User: The target is a bacterial DUF433 domain-containing protein.

Target sequence: MVTKPVPLHLDAAGVLRVGNTLVSLDSVLAAFHDGATPEETVQQYDTISLADVYAVISYYLEHQQDIDTYLAARRTQREQLRQDIETRHPPHGIRQRLLARRKQA

Starting binder: MNMSPGMKKTAKKIEAVIADAGAELRNAPLVTAALKVAVFSKAINKIMDLLEDSGLSDDEIEKLYEHYHEVLEQKVESVND

Computed backbone of the complex, before any changes:
Amino acid sequence: MVTKPVPLHLDAAGVLRVGNTLVSLDSVLAAFHDGATPEETVQQYDTISLADVYAVISYYLEHQQDIDTYLAARRTQREQLRQDIETRHPPHGIRQRLLARRKQA
Amino acid sequence: MNMSPGMKKTAKKIEAVIADAGAELRNAPLVTAALKVAVFSKAINKIMDLLEDSGLSDDEIEKLYEHYHEVLEQKVESVND
């Protein structure tokens, strides 16, 4: 009996990466959902192999609930980062903040 | 957006700050949310310095800040995706 591990690894930041590359599972699956073929995907991400793209798509189709949960958690983390950033550095009202900076100089 | 020549001059300097922020994140050995916030904050302070020194009107400053705040957010959020 021969088993082949899926070409995914979890990096130190908790992101699933394809093969031994920095390309995220998120990026490959986004291309898949946009209708890209695996052949088109490796043209876009030239560090990953065609075999790895087919393997991660096959793995996704067999584990959709777990992978979709992972992707939703990643989306929530990005939204939380954006909210943290905008709380610290509001995108509006810069005039008042620049005036306050001048008085403190 | 429509930019005056003075706005275009300042915008080029801001774009360089944003490019440097992206490079800082790409060169980091580990990109965490905390690092993204720190790099964003440093870049925003540089952008505010450029706007203070620009000689632009308050309306021009607000337009540039709002636009490049969004560009910087997208740049920082997307690093290593």

All structures here are predicted, and every binding outcome is computed from them rather than measured.

The first round mutates the binder's second helix with Ile44Met and Asp49Glu. Ile44 rests against target His89, and Asp49 forms a salt bridge with target Arg101. What happens?

Reply: Predicted affinity is much lower, and the binder has no reliable placement. Both mutations preserve chemical character, so shape or reach may matter. The starting binder remains the working design.

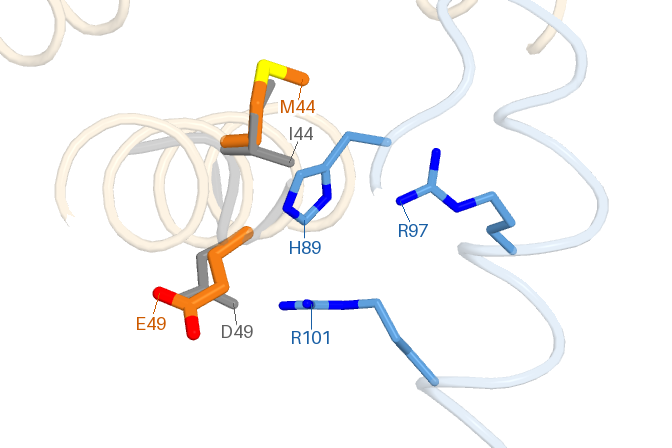
Ile44Met and Asp49Glu are overlaid on the earlier pose near target His89 and Arg101, with old side chains gray, new ones orange and target residues blue. Here and below, any dashes link polar atoms that lie close in one sampled model; the description keeps to bonds found in a majority of the models.

User: What about Tyr65Val and Glu77Asp in helix three? Tyr65 touches target Pro91 and Ile94 and hydrogen-bonds to Arg97 and the Pro90 backbone. Glu77 pairs with target Arg82.

Reply: The pair is predicted to be strongly deleterious, leaving no dependable pose. Valine lacks tyrosine's ring and hydroxyl, a plausible cause, though the shorter acid could contribute.

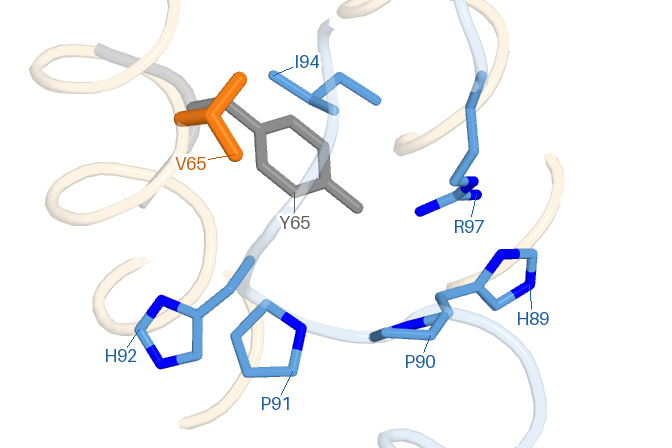
Tyr65Val is overlaid near target Pro90, Pro91, Ile94 and Arg97.

User: And His69Leu with Glu77Trp? His69, also in helix three, hydrogen-bonds to the target's His89 backbone and touches Pro91, while Glu77 bridges to Arg82.

Reply: Predicted affinity is far lower. No convincing complex emerges. Leucine cannot make histidine's side-chain hydrogen bond, but its effect cannot be separated from tryptophan's.

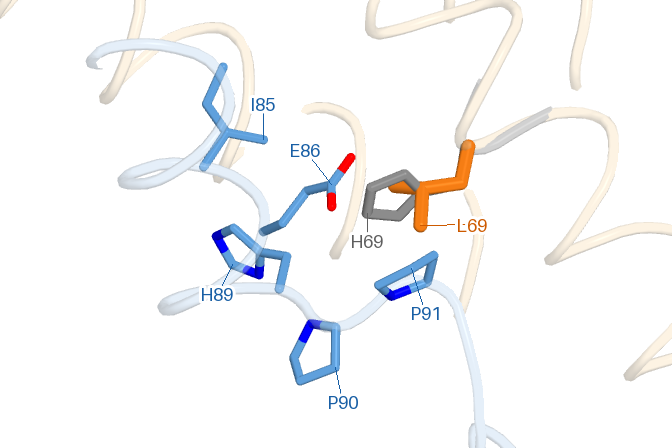
His69Leu is overlaid beside target His89 and Pro91.

User: Binder loop residue Leu30 touches target Ala12, and Asp58 in helix three lies against target Arg95. How do Leu30Lys and Asp58Glu fare?

Reply: They are predicted to be highly deleterious, and the binder's position becomes uncertain. A charged lysine may suit the small nonpolar contact poorly.

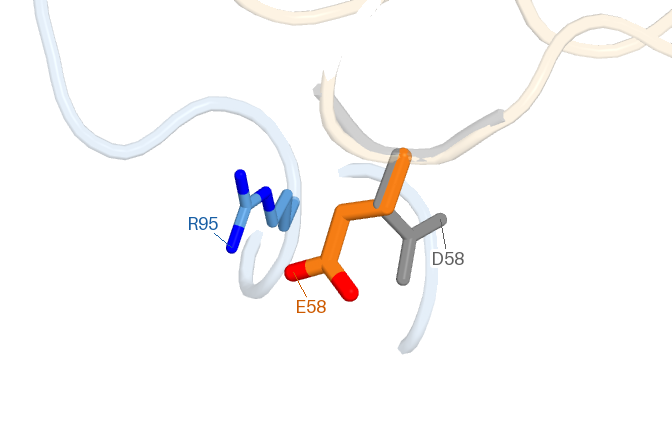
Asp58Glu is overlaid next to target Arg95.

User: Next come Val37Ile and Glu62Asp. Val37 in helix two touches target Arg88, and Glu62 in helix three hydrogen-bonds to the target backbone at Gly93 and Ile94.

Reply: This round is predicted to be neutral, so neither mutation is kept. Isoleucine adds contact with target Leu81, while the shorter aspartate loses the backbone bonds and only grazes target Ile94 and Arg95. The effects may cancel, or both may be small.

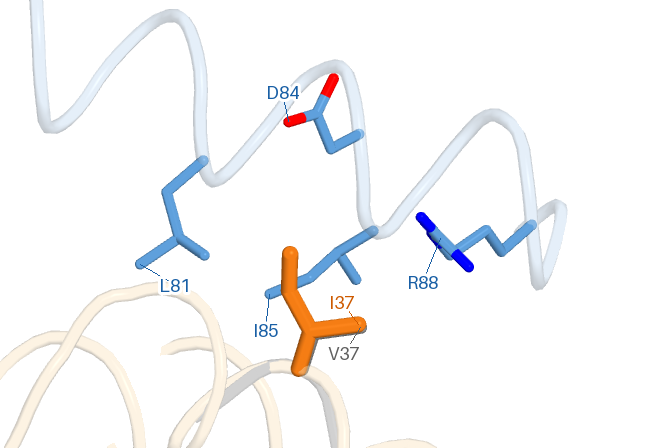
Val37Ile appears with target Leu81 and Arg88.

User: What if Tyr65Arg and Glu77Val replace the ring beside target Pro91 and the acid paired with target Arg82?

Reply: Predicted affinity is lower. Arg65 keeps the contacts with target Pro90 and Ile94, but loses Pro91 and brings a probably unfavorable positive charge near Arg97. Val77 meets target Arg78 and Leu81. Elsewhere, the binder gains a salt bridge to Arg78 but loses packing against His92 and Arg95.

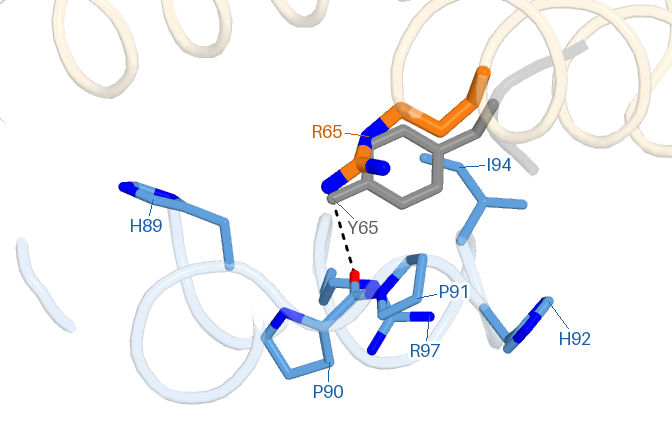
Tyr65Arg is shown among target Pro90, Ile94 and Arg97.

User: How about Asp59Ile and Asn80Met? Asp59 in helix three has no consistent partner, and Asn80 in the binder's tail hydrogen-bonds through its backbone to target Arg17.

Reply: The combination is predicted to be deleterious. Met80 keeps that bond and Ile59 still lacks a partner, so the contacts do not explain the loss.

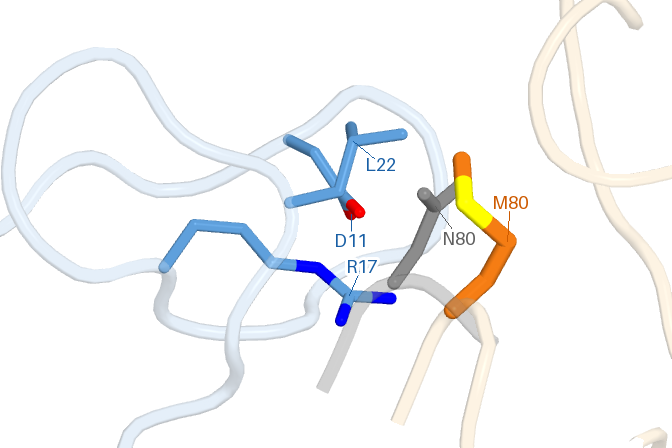
Asn80Met is shown near target Arg17 and Leu22, with the old binder overlaid on the new pose.

User: Glu52 in helix two touches target Leu98 and pairs with Arg101. What does Glu52Gln do alongside Tyr65Gln, which replaces the ring against target Pro91 and Ile94?

Reply: Predicted affinity is much lower, with no trustworthy pose. Glutamine can hydrogen-bond but probably cannot reproduce the ring's packing. The share owed to position 52 is unknown.

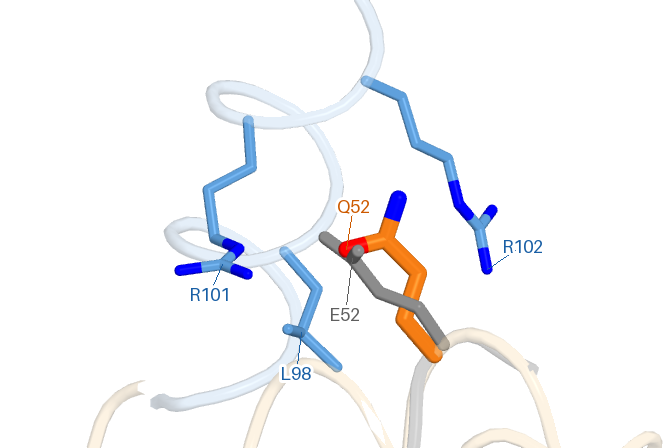
Glu52Gln is overlaid near target Leu98, Arg101 and Arg102.

User: Consider Glu62Trp and Glu73His in helix three. Glu62 bonds to the target's Gly93 and Ile94 backbone. Glu73 pairs with target Arg82, touches Ile85 and sits near the like-charged Glu86.

Reply: Together they are predicted to be deleterious. Trp62 touches Ile94 without the hydrogen bonds, His73 touches Arg82 and Ile85 without the salt bridge, and binder Glu66 stops packing against target His92. These losses may outweigh any relief of charge repulsion.

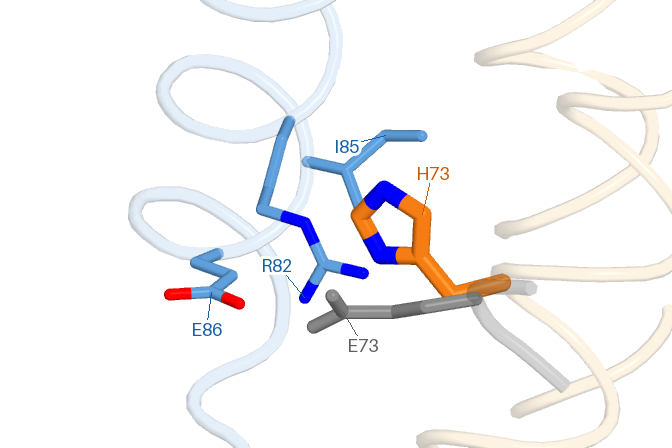
Glu73His appears beside target Arg82, Ile85 and Glu86.

User: And Met48Gln with Asp81Thr? Met48 in helix two nestles against target Ile94, Leu98 and Arg101, while the binder's terminal Asp81 pairs with target Arg74.

Reply: Predicted affinity is far lower, and the binder finds no clear placement. A polar amide probably suits that largely hydrophobic patch poorly, although losing the terminal salt bridge could also matter.

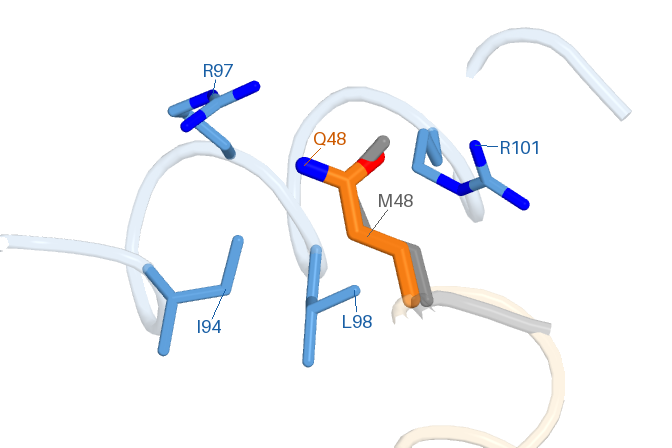
Met48Gln is overlaid against target Ile94, Leu98 and Arg101.

User: What follows from His69Gly and Glu73Tyr? His69 contacts target His89 and Pro91, and Glu73 contacts target Arg82, Ile85 and Glu86.

Reply: The round is predicted to be severely deleterious, without a reliable complex. Glycine removes the histidine side chain and may loosen the helix, so tyrosine need not be responsible.

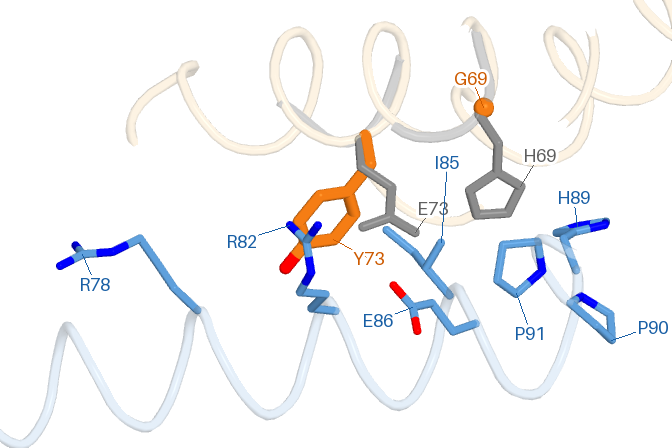
His69Gly and Glu73Tyr are overlaid near target Arg82, Ile85, His89 and Pro91.

User: Suppose Leu30Asn accompanies Val37Ile, changing the residues that touch target Ala12 and Arg88, respectively.

Reply: Predicted affinity is much lower, and the pose is unresolved. Since Val37Ile belongs to an earlier neutral pair, suspicion falls on replacing the nonpolar Leu30.

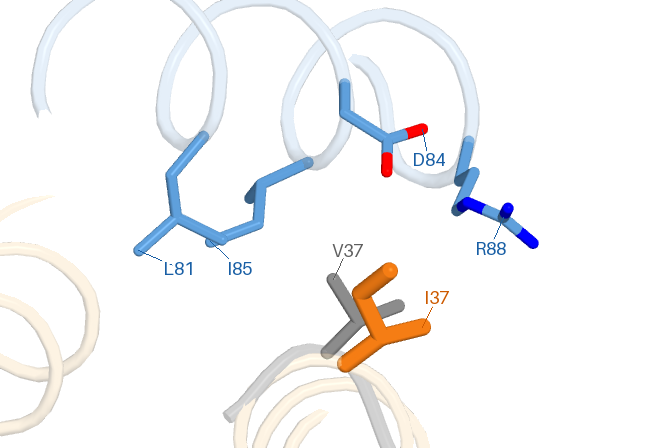
Val37Ile is overlaid near target Leu81 and Arg88.

User: What about Glu52Tyr and His69Ser? Glu52 meets target Leu98 and Arg101, and His69 meets target His89 and Pro91.

Reply: They are predicted to be strongly deleterious, with no settled pose. Three different replacements of His69 now accompany large losses, suggesting that its shape and hydrogen bond matter, though none is tested alone.

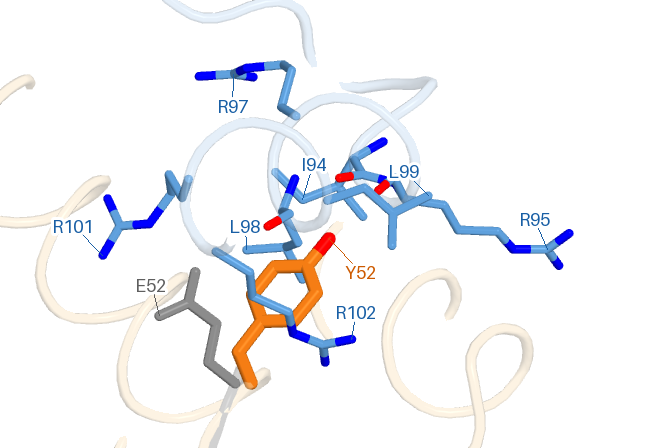
Glu52Tyr is overlaid beside target Leu98, Arg101 and Arg102.

User: Leu51 in helix two only brushes target Leu98, while Glu62 bonds to target Gly93 and Ile94. How do Leu51Val and Glu62Gly fare?

Reply: Predicted affinity is far lower, and no placement is dependable. Both new residues favor helices less than those they replace, so the binder's fold may suffer. The working design is still the starting sequence.

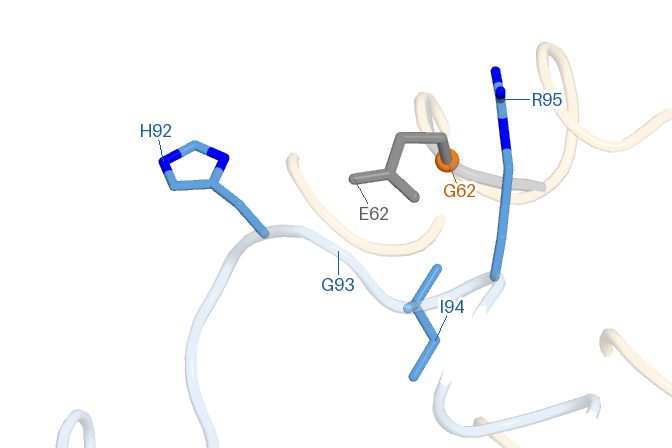
Glu62Gly is overlaid near target Gly93, Ile94 and Arg95.

User: Next are Glu73Phe and Asn80Glu. Glu73 pairs with target Arg82 beside Ile85 and Glu86, and the Asn80 backbone bonds to target Arg17.

Reply: Predicted affinity is higher, and both mutations enter the working design. Phe73 lies against target Arg78, Leu81, Arg82 and Ile85, while Glu80 hydrogen-bonds to target Ser27 and the Ser24 backbone. Binder Glu77 gains contact with Leu81, though binder Glu62 loses its bonds to the target backbone.

The ring probably suits the hydrophobic residues and arginine stems, and it removes an acid from beside Glu86. Either mutation could drive the gain.

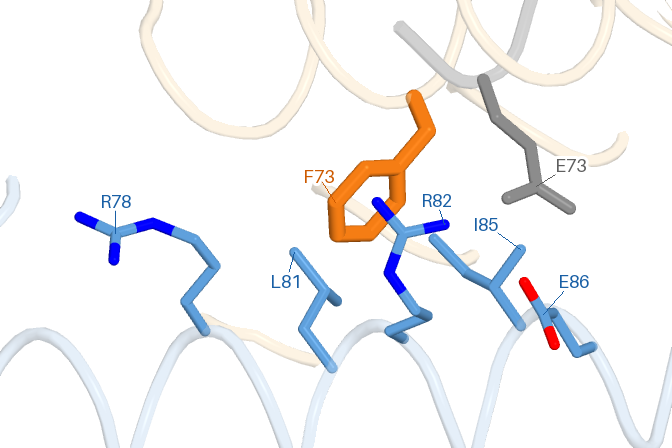
Glu73Phe is shown with target Arg78, Leu81, Arg82 and Ile85.

User: From there, what do Met48Leu and Glu77Phe do? Met48 touches target Ile94, Leu98 and Arg101. Glu77 now pairs with target Arg74 and Arg78 and touches Leu81.

Reply: They are predicted to be deleterious and are dropped. Leu48 loses Leu98, perhaps lacking methionine's flexible reach. Phe77 contacts target Leu81 and Ile85 but leaves both arginines, which may also cost something.

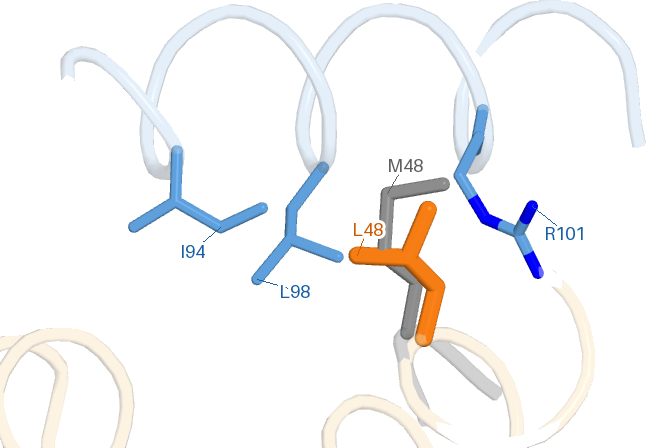
Met48Leu appears with target Ile94, Leu98 and Arg101.

User: And Tyr65His with His69Ile? The old residues hydrogen-bond to the target backbone at Pro90 and His89, respectively, and both touch Pro91.

Reply: Predicted affinity is much lower, with no credible pose. Histidine is shorter than tyrosine and isoleucine's side chain cannot hydrogen-bond, so the fit to this target loop is probably disrupted.

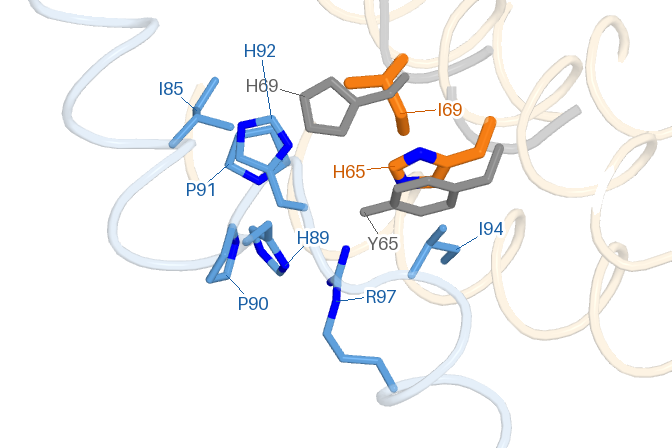
Tyr65His and His69Ile are shown near target His89, Pro90, Pro91 and Arg97.

User: How about Glu52Leu and Glu77Trp? Glu52 touches target Leu98 and pairs with Arg101, while Glu77 pairs with target Arg74 and Arg78.

Reply: The pair is predicted to be beneficial and joins the working design. Leu52 rests against target Leu98, Arg101 and Arg102, and Trp77 against target Arg74, Gln77 and Arg78. Binder Leu30 gains contacts with target Ala12 and Ala13, and binder Asn45 bonds to Arg101.

Packing along arginines apparently can make up for lost salt bridges, though neither mutation is isolated. Glu77Trp also appears in the earlier loss with His69Leu, which points toward the leucine there, albeit in a different background.

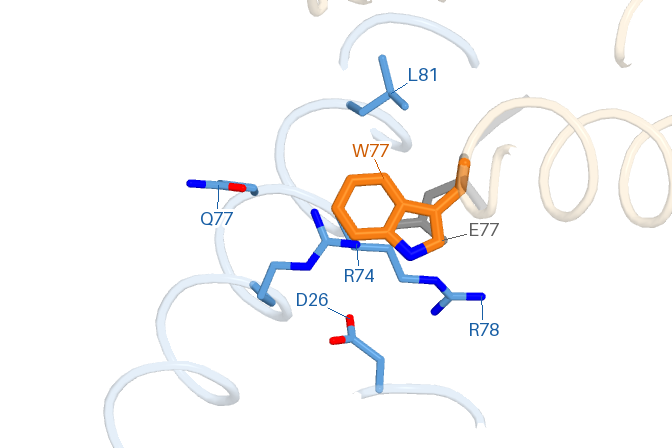
Glu77Trp is shown among target Arg74, Gln77 and Arg78.

User: In helix two, Ala33 grazes target Leu81 and Lys36 lies against it. What happens with Ala33Lys and Lys36Arg?

Reply: Predicted affinity is essentially unchanged, so neither is kept. Both new residues touch Leu81. Lys33 adds a salt bridge to target Asp84, but Arg36 approaches target Arg74, and that repulsion may offset the gain.

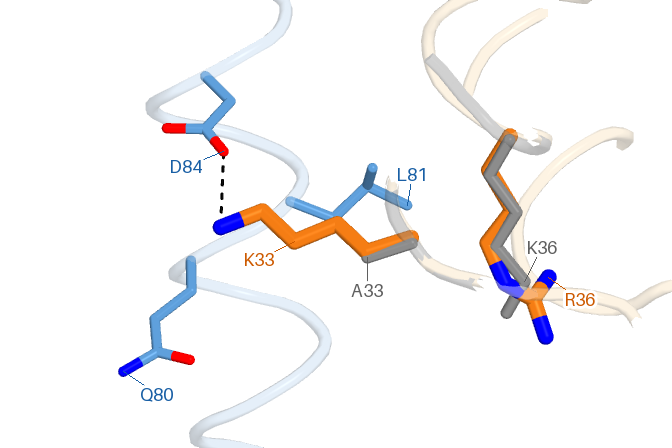
Ala33Lys and Lys36Arg appear with target Gln80, Leu81 and Asp84.

User: Which design is best overall?

Reply: It is the working design carrying Glu52Leu, Glu73Phe, Glu77Trp and Asn80Glu. Its predicted affinity is much higher than the starting binder's, and its interface is modelled with confidence.

Final sequence: MNMSPGMKKTAKKIEAVIADAGAELRNAPLVTAALKVAVFSKAINKIMDLLLDSGLSDDEIEKLYEHYHEVLFQKVWSVED

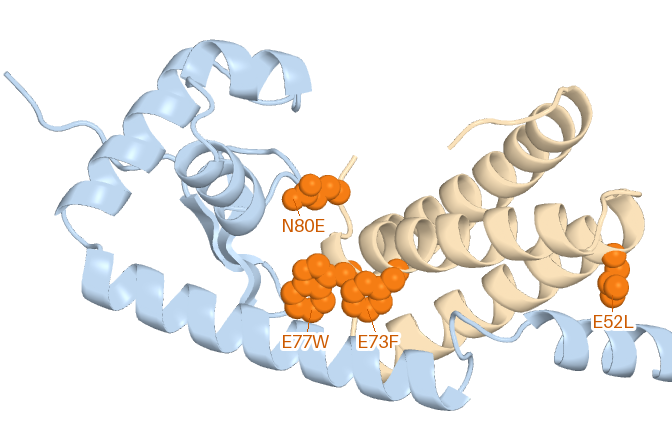
The whole final complex shows the target in pale blue and the binder in pale orange, with side chains that differ from the start as orange spheres.

User: What does this target want from a binder?

Reply: The predictions favor hydrogen-bonding rings, Tyr65 and His69, against the target loop around His89 and Pro91. They also favor nonpolar side chains along the target's arginine-rich helices: aromatic Phe73 and Trp77 against the stretch from Arg74 to Ile85, and Met48 and Leu52 against Ile94 to Arg102. Binder Phe40 and Ile44 pack around target His89, and Leu30 covers target Ala12 and Ala13. Acids supply polar contacts, with binder Asp49 and Glu70 pairing with target Arg101 and Arg82, and Glu80 bonding to target Ser24 and Ser27.

Because the mutations all come in pairs, individual preferences remain inferences. The predictions argue against replacing binder Tyr65 or His69, putting polar residues at 30 or 48, introducing glycine into helix three, or placing positive charge beside the target's arginines.